A histidine near the end of a helix sits in the middle of this site, with basic side chains to one side and greasy ones to the other. It belongs to an antibiotic biosynthesis monooxygenase from the fungal group sordariomyceta, and the binder was a nanobody.

Target sequence: MASTTTTTTTTKSGEPERALPNFYQMPGSATVFLEEAKVDVHAITIINTFVLKSSNEAELFLENWQRDSDFMRKQYGMLSTQLHRALGEASNMFVNVTQWESTKAFREAFHNPEFQMHLKNFPAGTHVYPVLLKKIAMPNACTA

Starting nanobody: EVQLVESGGGLVQAGGSLRLSCVASGITSNLNRAAWYRQPPGNERDWVATIWDGFTDYADSVKGRFTVSRDNAKNTLYLQMNSLEPEDTATYYCWDTLENIWGQGTLVTVSS

Modelled complex:
Amino acid sequence: MASTTTTTTTTKSGEPERALPNFYQMPGSATVFLEEAKVDVHAITIINTFVLKSSNEAELFLENWQRDSDFMRKQYGMLSTQLHRALGEASNMFVNVTQWESTKAFREAFHNPEFQMHLKNFPAGTHVYPVLLKKIAMPNACTA
Amino acid sequence: EVQLVESGGGLVQAGGSLRLSCVASGITSNLNRAAWYRQPPGNERDWVATIWDGFTDYADSVKGRFTVSRDNAKNTLYLQMNSLEPEDTATYYCWDTLENIWGQGTLVTVSS
């Protein structure tokens, strides 16, 4: 059961506290997302569900997400990104849906030192649940 | 007060081996989420190898030649580098993701 705190954490200077997000394995996935990225798979979808400590961190999260997105959109194999916010007043959950040419392209972008150095810029207390997916074609329902 | 100190760099001939060490000191660093990067002369830092909660991974250019490992008792991250090539010449940096800090670097020079 998740507990949400309404208090934004700040440093002594009054700036919002930033930190590395807590990465969690999505229930139902077989391995952590970095292990999945080692397998060479093409045309993948990556979904990141972000749960903030509270809705008060949303502006800081969005500023950081914009910076990260500006970097990622320039990387080889990044095809598209769409950020969503969960419905409901003052929601503290965001979902990013990205399309990548391959797991290899994602892995190289993720480990780029420029991206790695900015991981600490999320609002403190951010949880992220990454999952790597491939499309499944179902007759008369959806295509891959 | 968290510090990372790399050591083990030096001059080695192509085909040789070196073992780099990164010792963490300070309040809570245990190098569970840590990595090696390298900066060739005149270039940007490139990813080499990562440890992430027991998972390991490597850049394609070093896969099969380099091995990252950790000794928890010594709070030390290692990079075993085998079959060294001149292209491996660089300053090697230890990175601790949880503490968001770099070490000072250790220079590796591989002569042909």
């Amino acid at each position: 059961m998740a507990s949400t705190t309404t208090t934004t954490t700040t440093t002594k200077s009054g700036e919002p506290e930033r930190a590395l997000p807590n990465f969690y394995q999505m229930p139902g996935s077989a391995t952590v997302f970095l292990e999945e990225a080692k397998v060479d798979v093409h045309a993948i979808t990556i979904i990141n569900t972000f749960v903030l400590k509270s809705s008060n961190e949303a502006e800081l999260f969005l500023e950081n997400w914009q910076r990260d997105s500006d970097f990622m959109r320039k990387q080889y194999g990044m095809l598209s990104t769409q950020l969503h916010r969960a419905l409901g007043e003052a929601s503290n959950m965001f979902v990013n849906v990205t399309q990548w040419e391959s797991t290899k392209a994602f892995r190289e972008a993720f480990h780029n030192p420029e991206f790695q150095m900015h991981l600490k810029n999320f609002p403190a207390g951010t949880h992220v649940y990454p999952v790597l997916l491939k499309k499944i074609a179902m007759p008369n329902a959806c295509t891959a | 007060e968290v510090q990372l100190v790399e050591s083990g760099g030096g001059l080695v001939q192509a085909g040789g081996s070196l073992r780099l060490s990164c010792v963490a000191s300070g309040i809570t660093s245990n190098l569970n989420r840590a990595a090696w990067y390298r900066q060739p002369p005149g270039n940007e830092r490139d990813w080499v190898a990562t440890i992430w909660d027991g998972f390991t991974d490597y850049a394609d250019s070093v896969k099969g030649r380099f091995t990252v490992s950790r000794d928890n008792a010594k709070n030390t991250l290692y990079l075993q580098m085998n079959s060294l090539e001149p292209e491996d010449t660089a300053t090697y940096y230890c990175w601790d993701t949880l503490e968001n800090i770099w070490g000072q670097g250790t220079l590796v020079t591989v002569s042909s």

All structures and outcomes here were computed, and none was measured in the laboratory. Numbering runs sequentially along each chain and follows no antibody scheme.

The histidine, target H111, lay against nanobody residues W47 and T50, and its backbone hydrogen-bonded to Y37. CDR2 met the target's F23, L34, E35, K38 and R107, while framework residue D60 formed salt bridges with K104 and R107. CDR3 rested on target L20, Q116, M117 and K120. Every swap below was made in the nanobody, starting from the current lead, the best design up to that point.

## Variant 1: CDR1 and CDR3

L31→F + R33→H + T97→L had a positive predicted effect and became the current lead. In CDR3, T97 had packed against target L20, whereas leucine reached Q116 and M117 and made a backbone hydrogen bond to K120. In CDR1, H33 settled on L20, which arginine had only grazed, and position 31 made no lasting contact in either form.

Elsewhere, T50 and D57 gained hydrogen bonds to target H111, W52 reached Q116, and N100 left K120. Leucine's longer hydrocarbon plausibly suited the surface around M117, but the swaps arrived together and shared the credit.

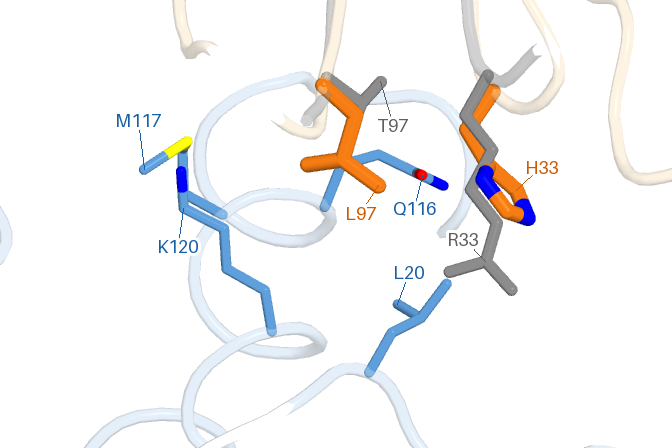
T97→L and R33→H near target L20, Q116, M117 and K120, with the old binder laid onto the new pose, old side chains in gray, new ones in orange and target residues in blue. Dashes in these pictures mark polar contacts in a single prediction; a bond that most other predictions lack is treated as absent in the text.

## Variant 2: CDR2 positions 55 and 58

With F55→V + Y58→Q, predicted affinity was higher, and both swaps were carried forward. F55 had by now been touching only target E35, while the smaller valine packed on L34 too. Position 58 kept its hydrogen bond to R107, which came from the backbone and so needed no particular side chain. D60 gained packing on K104, and D57 lost its bond to H111. A compact residue may have fitted better against the L34 helix, though neither swap was tested alone.

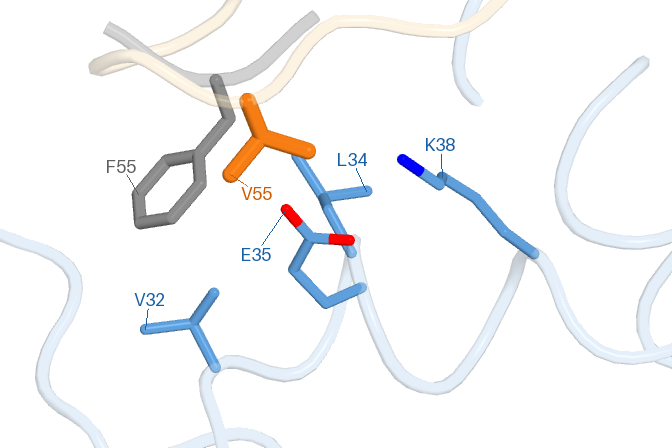
F55→V beside target V32, L34, E35 and K38.

## Variant 3: all three CDRs

H33→M + D57→Y + N100→D was far less likely to bind, by the model. No reliable pose emerged, so the new contacts could not be read. In the current lead, H33 packed on target L20, N100 on M117, and D57 on K38 while forming a salt bridge with R107. Removing that negative charge was a plausible cause, but the other swaps could have contributed.

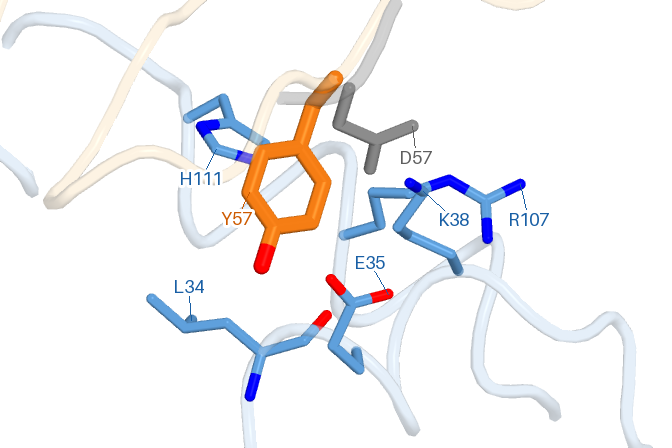
D57→Y with target L34, E35, K38, R107 and H111.

## Variant 4: glutamate at 57

D57→E in CDR2 lowered predicted affinity sharply. Like aspartate, glutamate packed on target K38 and paired with R107, and it even added packing on R107 and a hydrogen bond to H111. However, neighbouring Q58 lost its backbone bond to R107. The extra methylene probably disturbed the spacing between this strand and the target, so a conservative swap with added contacts still fared badly.

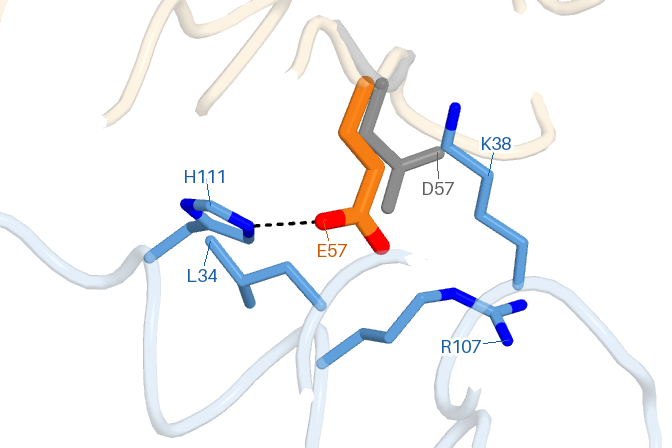
D57→E among target L34, K38, R107 and H111.

## Variant 5: tryptophan at 100

The predicted effect of N100→W in CDR3 was negative. Asparagine had rested on target M117, but tryptophan lay on K120 instead. W52 and W95 both lost Q116, and L98 lost a backbone hydrogen bond to K120. The large ring apparently gained its contact by unsettling the surrounding packing.

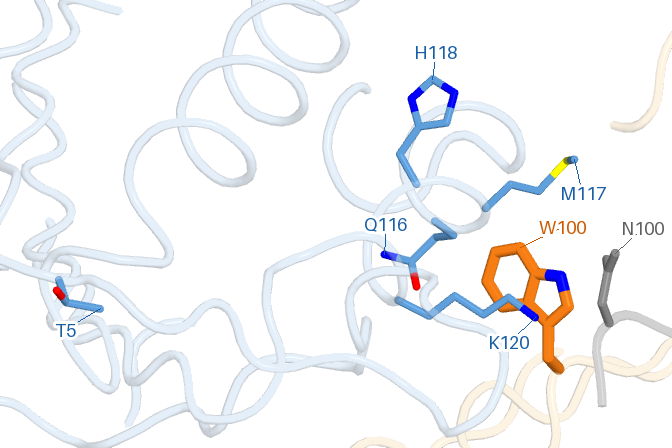
N100→W near target T5, Q116, M117, H118 and K120.

## Variant 6: CDR2 and CDR3

V55→H + T56→Q + N100→L gave a much lower predicted affinity. H55 hydrogen-bonded to target E35 but traded L34 for V32, and Q56 preserved threonine's backbone bond to K38. L100 moved from M117 to K120, as tryptophan had, and again the W52 contact with Q116 and the L98 bond to K120 disappeared. D60 also lost its packing on K104. The damage could not be assigned to any single swap.

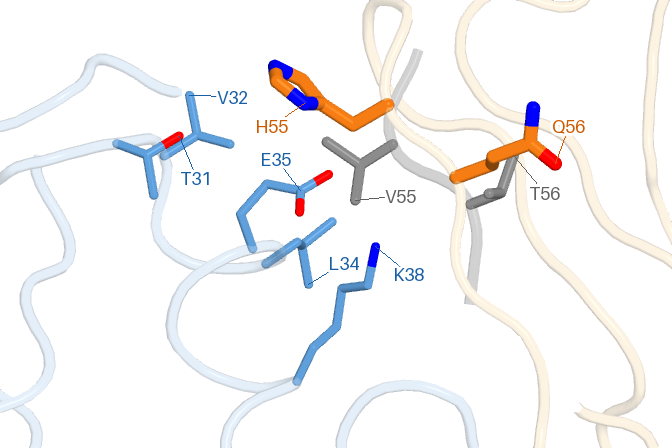
V55→H and T56→Q beside target T31, V32, L34, E35 and K38.

## Variant 7: tyrosine at 55

By the model, V55→Y made the nanobody less likely to bind. Tyrosine kept valine's contact with target E35 but lay against V32 in place of L34, and D60 stopped packing on K104. As with histidine, the ring seemed too large to sit where valine had.

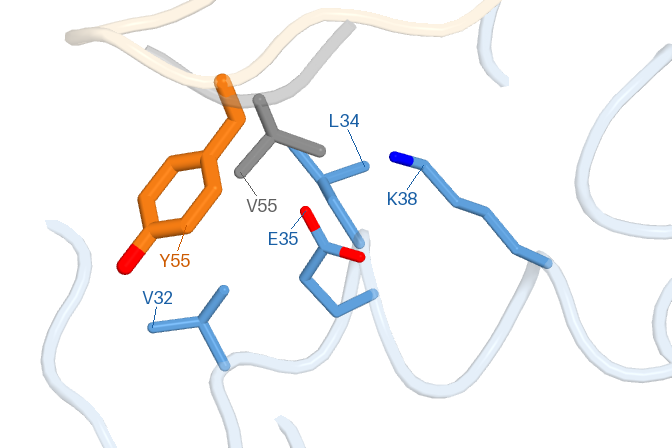
V55→Y with target V32, L34, E35 and K38.

## Variant 8: arginine at 55

Predicted affinity was lower with V55→R. Although target E35 offered an opposite charge, no salt bridge formed. Arginine gave up both L34 and E35 and packed only on V32, and a restored bond from D57 to H111 did not compensate. This again suggested that a short side chain suited the position.

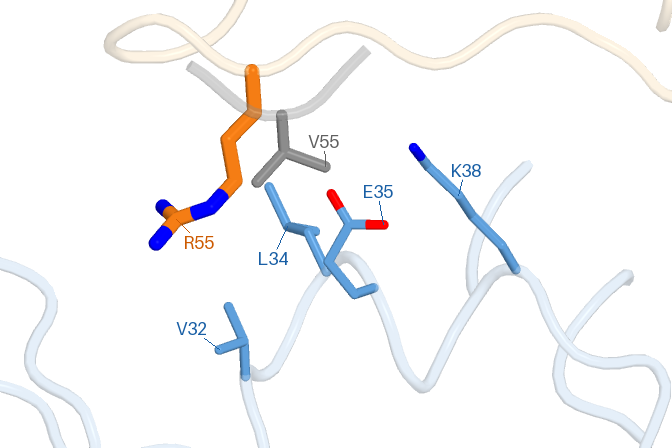
V55→R near target V32, L34, E35 and K38.

## Variant 9: aspartate at 98

L98→D in CDR3 was more likely to bind, by the model, and became the current lead. Both residues made the same backbone hydrogen bond to target K120, and D60 lost its packing on K104, so the contacts did not explain the gain. A carboxylate near the lysine may have been more favorable than a leucine with nothing to pack against, but no salt bridge appeared.

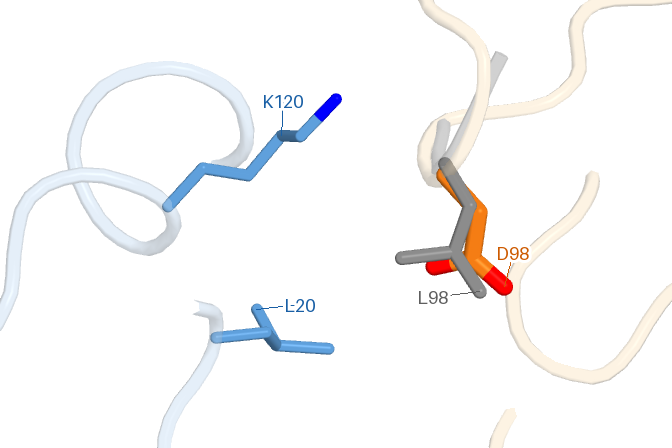
L98→D beside target L20 and K120.

## Variant 10: CDR3 positions 97 to 99

L97→K + D98→N + E99→R had a strongly negative predicted effect. In the current lead, L97 spanned target L20, Q116, M117 and K120, with a backbone bond to K120. Lysine kept only Q116, to which it hydrogen-bonded. N98 lost the backbone bond to K120, and R99 lacked even glutamate's glancing contact with it.

W52 left Q116, W95 left P113, and D60 came close to the like-charged target E108, although N100 picked up K120. Turning an acidic loop basic next to a lysine, while removing its hydrophobic anchor, probably explained the drop.

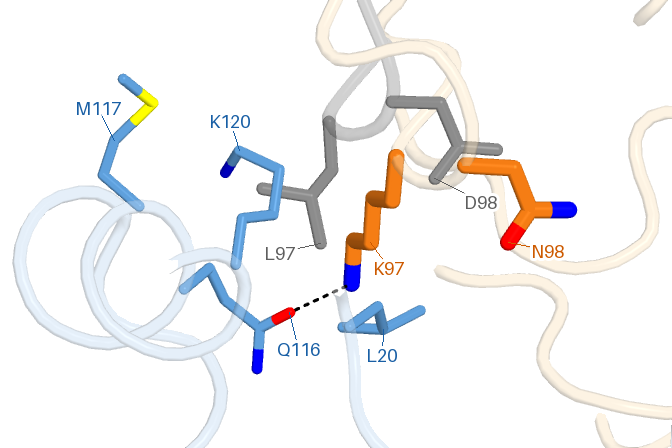
L97→K and D98→N with target L20, Q116, M117 and K120.

## Variant 11: valine at 97

L97→V lowered predicted affinity. Valine retained only target L20, much like the original threonine, losing Q116, M117 and K120 along with the backbone bond. Since this swap stood alone, it suggested that hydrophobicity was not enough and that leucine's reach mattered.

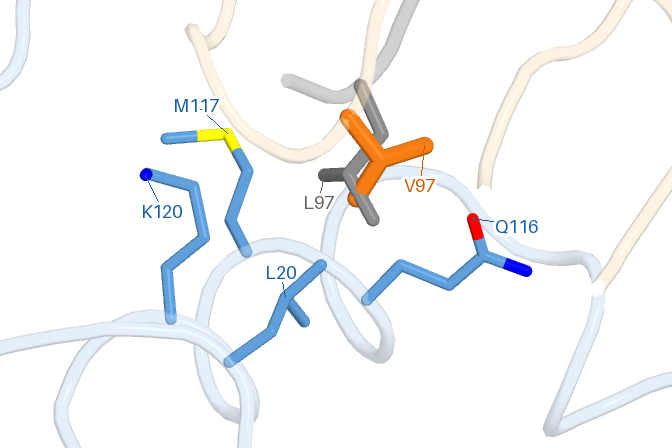
L97→V near target L20, Q116, M117 and K120.

## Variant 12: positions 50 and 97

The model rated T50→E + L97→I as much less likely to bind. In CDR2, E50 kept threonine's packing and hydrogen bond with target H111 and added a bond to Q116. I97 held the backbone bond to K120 but lost leucine's packing. N100 gained K120, and D60 again approached E108. Isoleucine branches close to the backbone, like valine and threonine, which may have spoiled the fit, though the new charge at 50 could also have been costly.

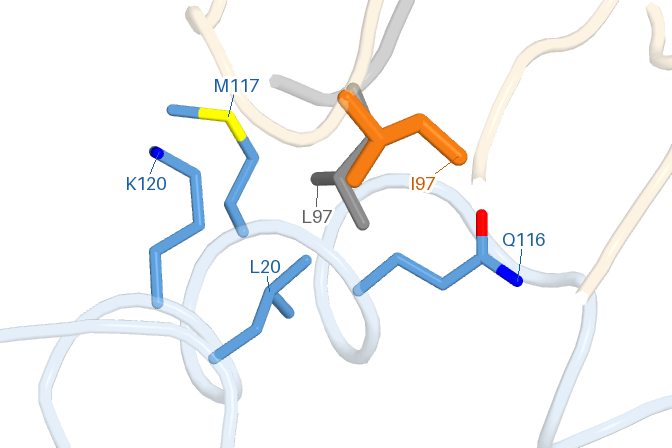
L97→I beside target L20, Q116, M117 and K120.

## Variant 13: glycine at 57

For D57→G, the predicted effect was large and negative. Glycine lost the salt bridge to target R107 and scarcely reached K38. Q58 lost its bond to R107, W52 and W95 lost Q116 and P113 respectively, and D60 neared E108, while L97 gained L119. These widespread changes suggested that aspartate helped position the whole nanobody.

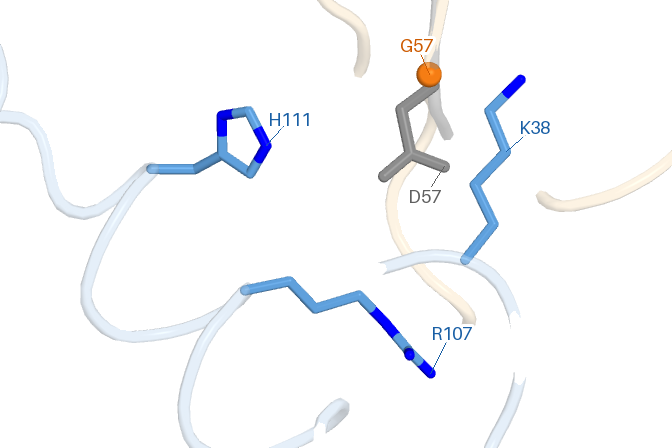
D57→G with target K38, R107 and H111.

## Variant 14: CDR2 positions 55 and 57

Predicted affinity fell steeply with V55→E + D57→N. The model could not place this variant with confidence. V55 had been packing on target E35 alone, so glutamate there risked repulsion, while asparagine kept aspartate's size without the charge that paired with R107. Either swap, or both, could have been responsible.

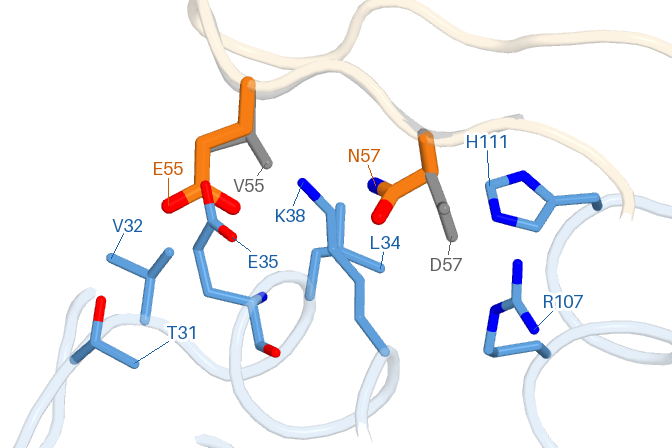
D57→N and V55→E near target T31, V32, L34, E35, K38, R107 and H111, with the variant laid onto the earlier design's pose.

## Variant 15: positions 57, 98 and 99

D57→E + D98→G + E99→D was, by the model, far less likely to bind. G98 kept the backbone bond to target K120, and position 99 still only brushed it. E57 again held R107 and bonded to H111 while Q58 lost its backbone bond. W52 lost L20 and Q116, and L97 gained L119. Given variant 4, glutamate at 57 may have accounted for much of the loss.

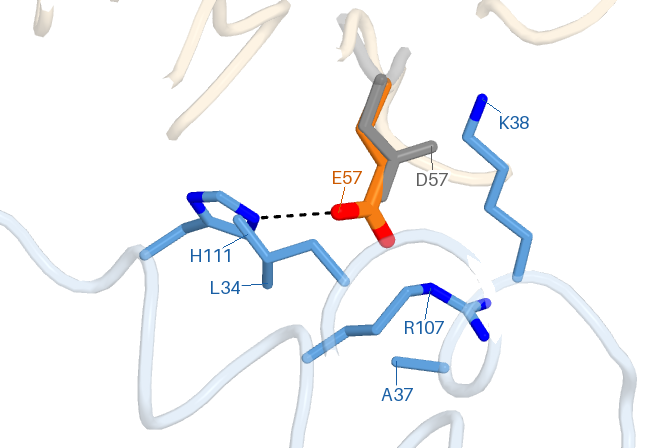
D57→E among target L34, A37, K38, R107 and H111.

## What the target wanted

The best design was variant 9, carrying L31→F + R33→H + F55→V + Y58→Q + T97→L + L98→D. Its interface was confidently modelled, and its predicted affinity was far higher than that of the starting nanobody.

Final nanobody: EVQLVESGGGLVQAGGSLRLSCVASGITSNFNHAAWYRQPPGNERDWVATIWDGVTDQADSVKGRFTVSRDNAKNTLYLQMNSLEPEDTATYYCWDLDENIWGQGTLVTVSS

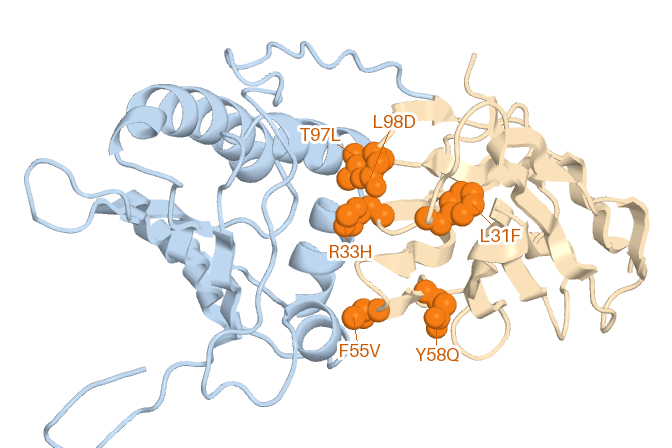
The final complex, with the target in pale blue, the binder in pale orange and the side chains that differ from the start as orange spheres.

The predictions favored a short acid at nanobody position 57, facing target K38 and R107, supported by backbone bonds from 56 and 58 and by the salt bridges of D60. They favored leucine at 97 to span target L20, Q116, M117 and K120, with aspartate beside it at 98. Compact valine did best at 55, near target E35, and asparagine at 100, on M117. The nanobody's Y37 and W47 around target H111, W52 in the hydrophobic patch by F23 and L34, and W95 on P113, Q116 and M117 also carried the interface, though they were never swapped.

The predictions argued against lengthening or neutralizing 57, using a shorter or β-branched residue at 97, adding bulk at 55 or 100, and placing positive charges in CDR3 near target K120. Extra hydrogen bonds did not rescue variants that disturbed the existing fit.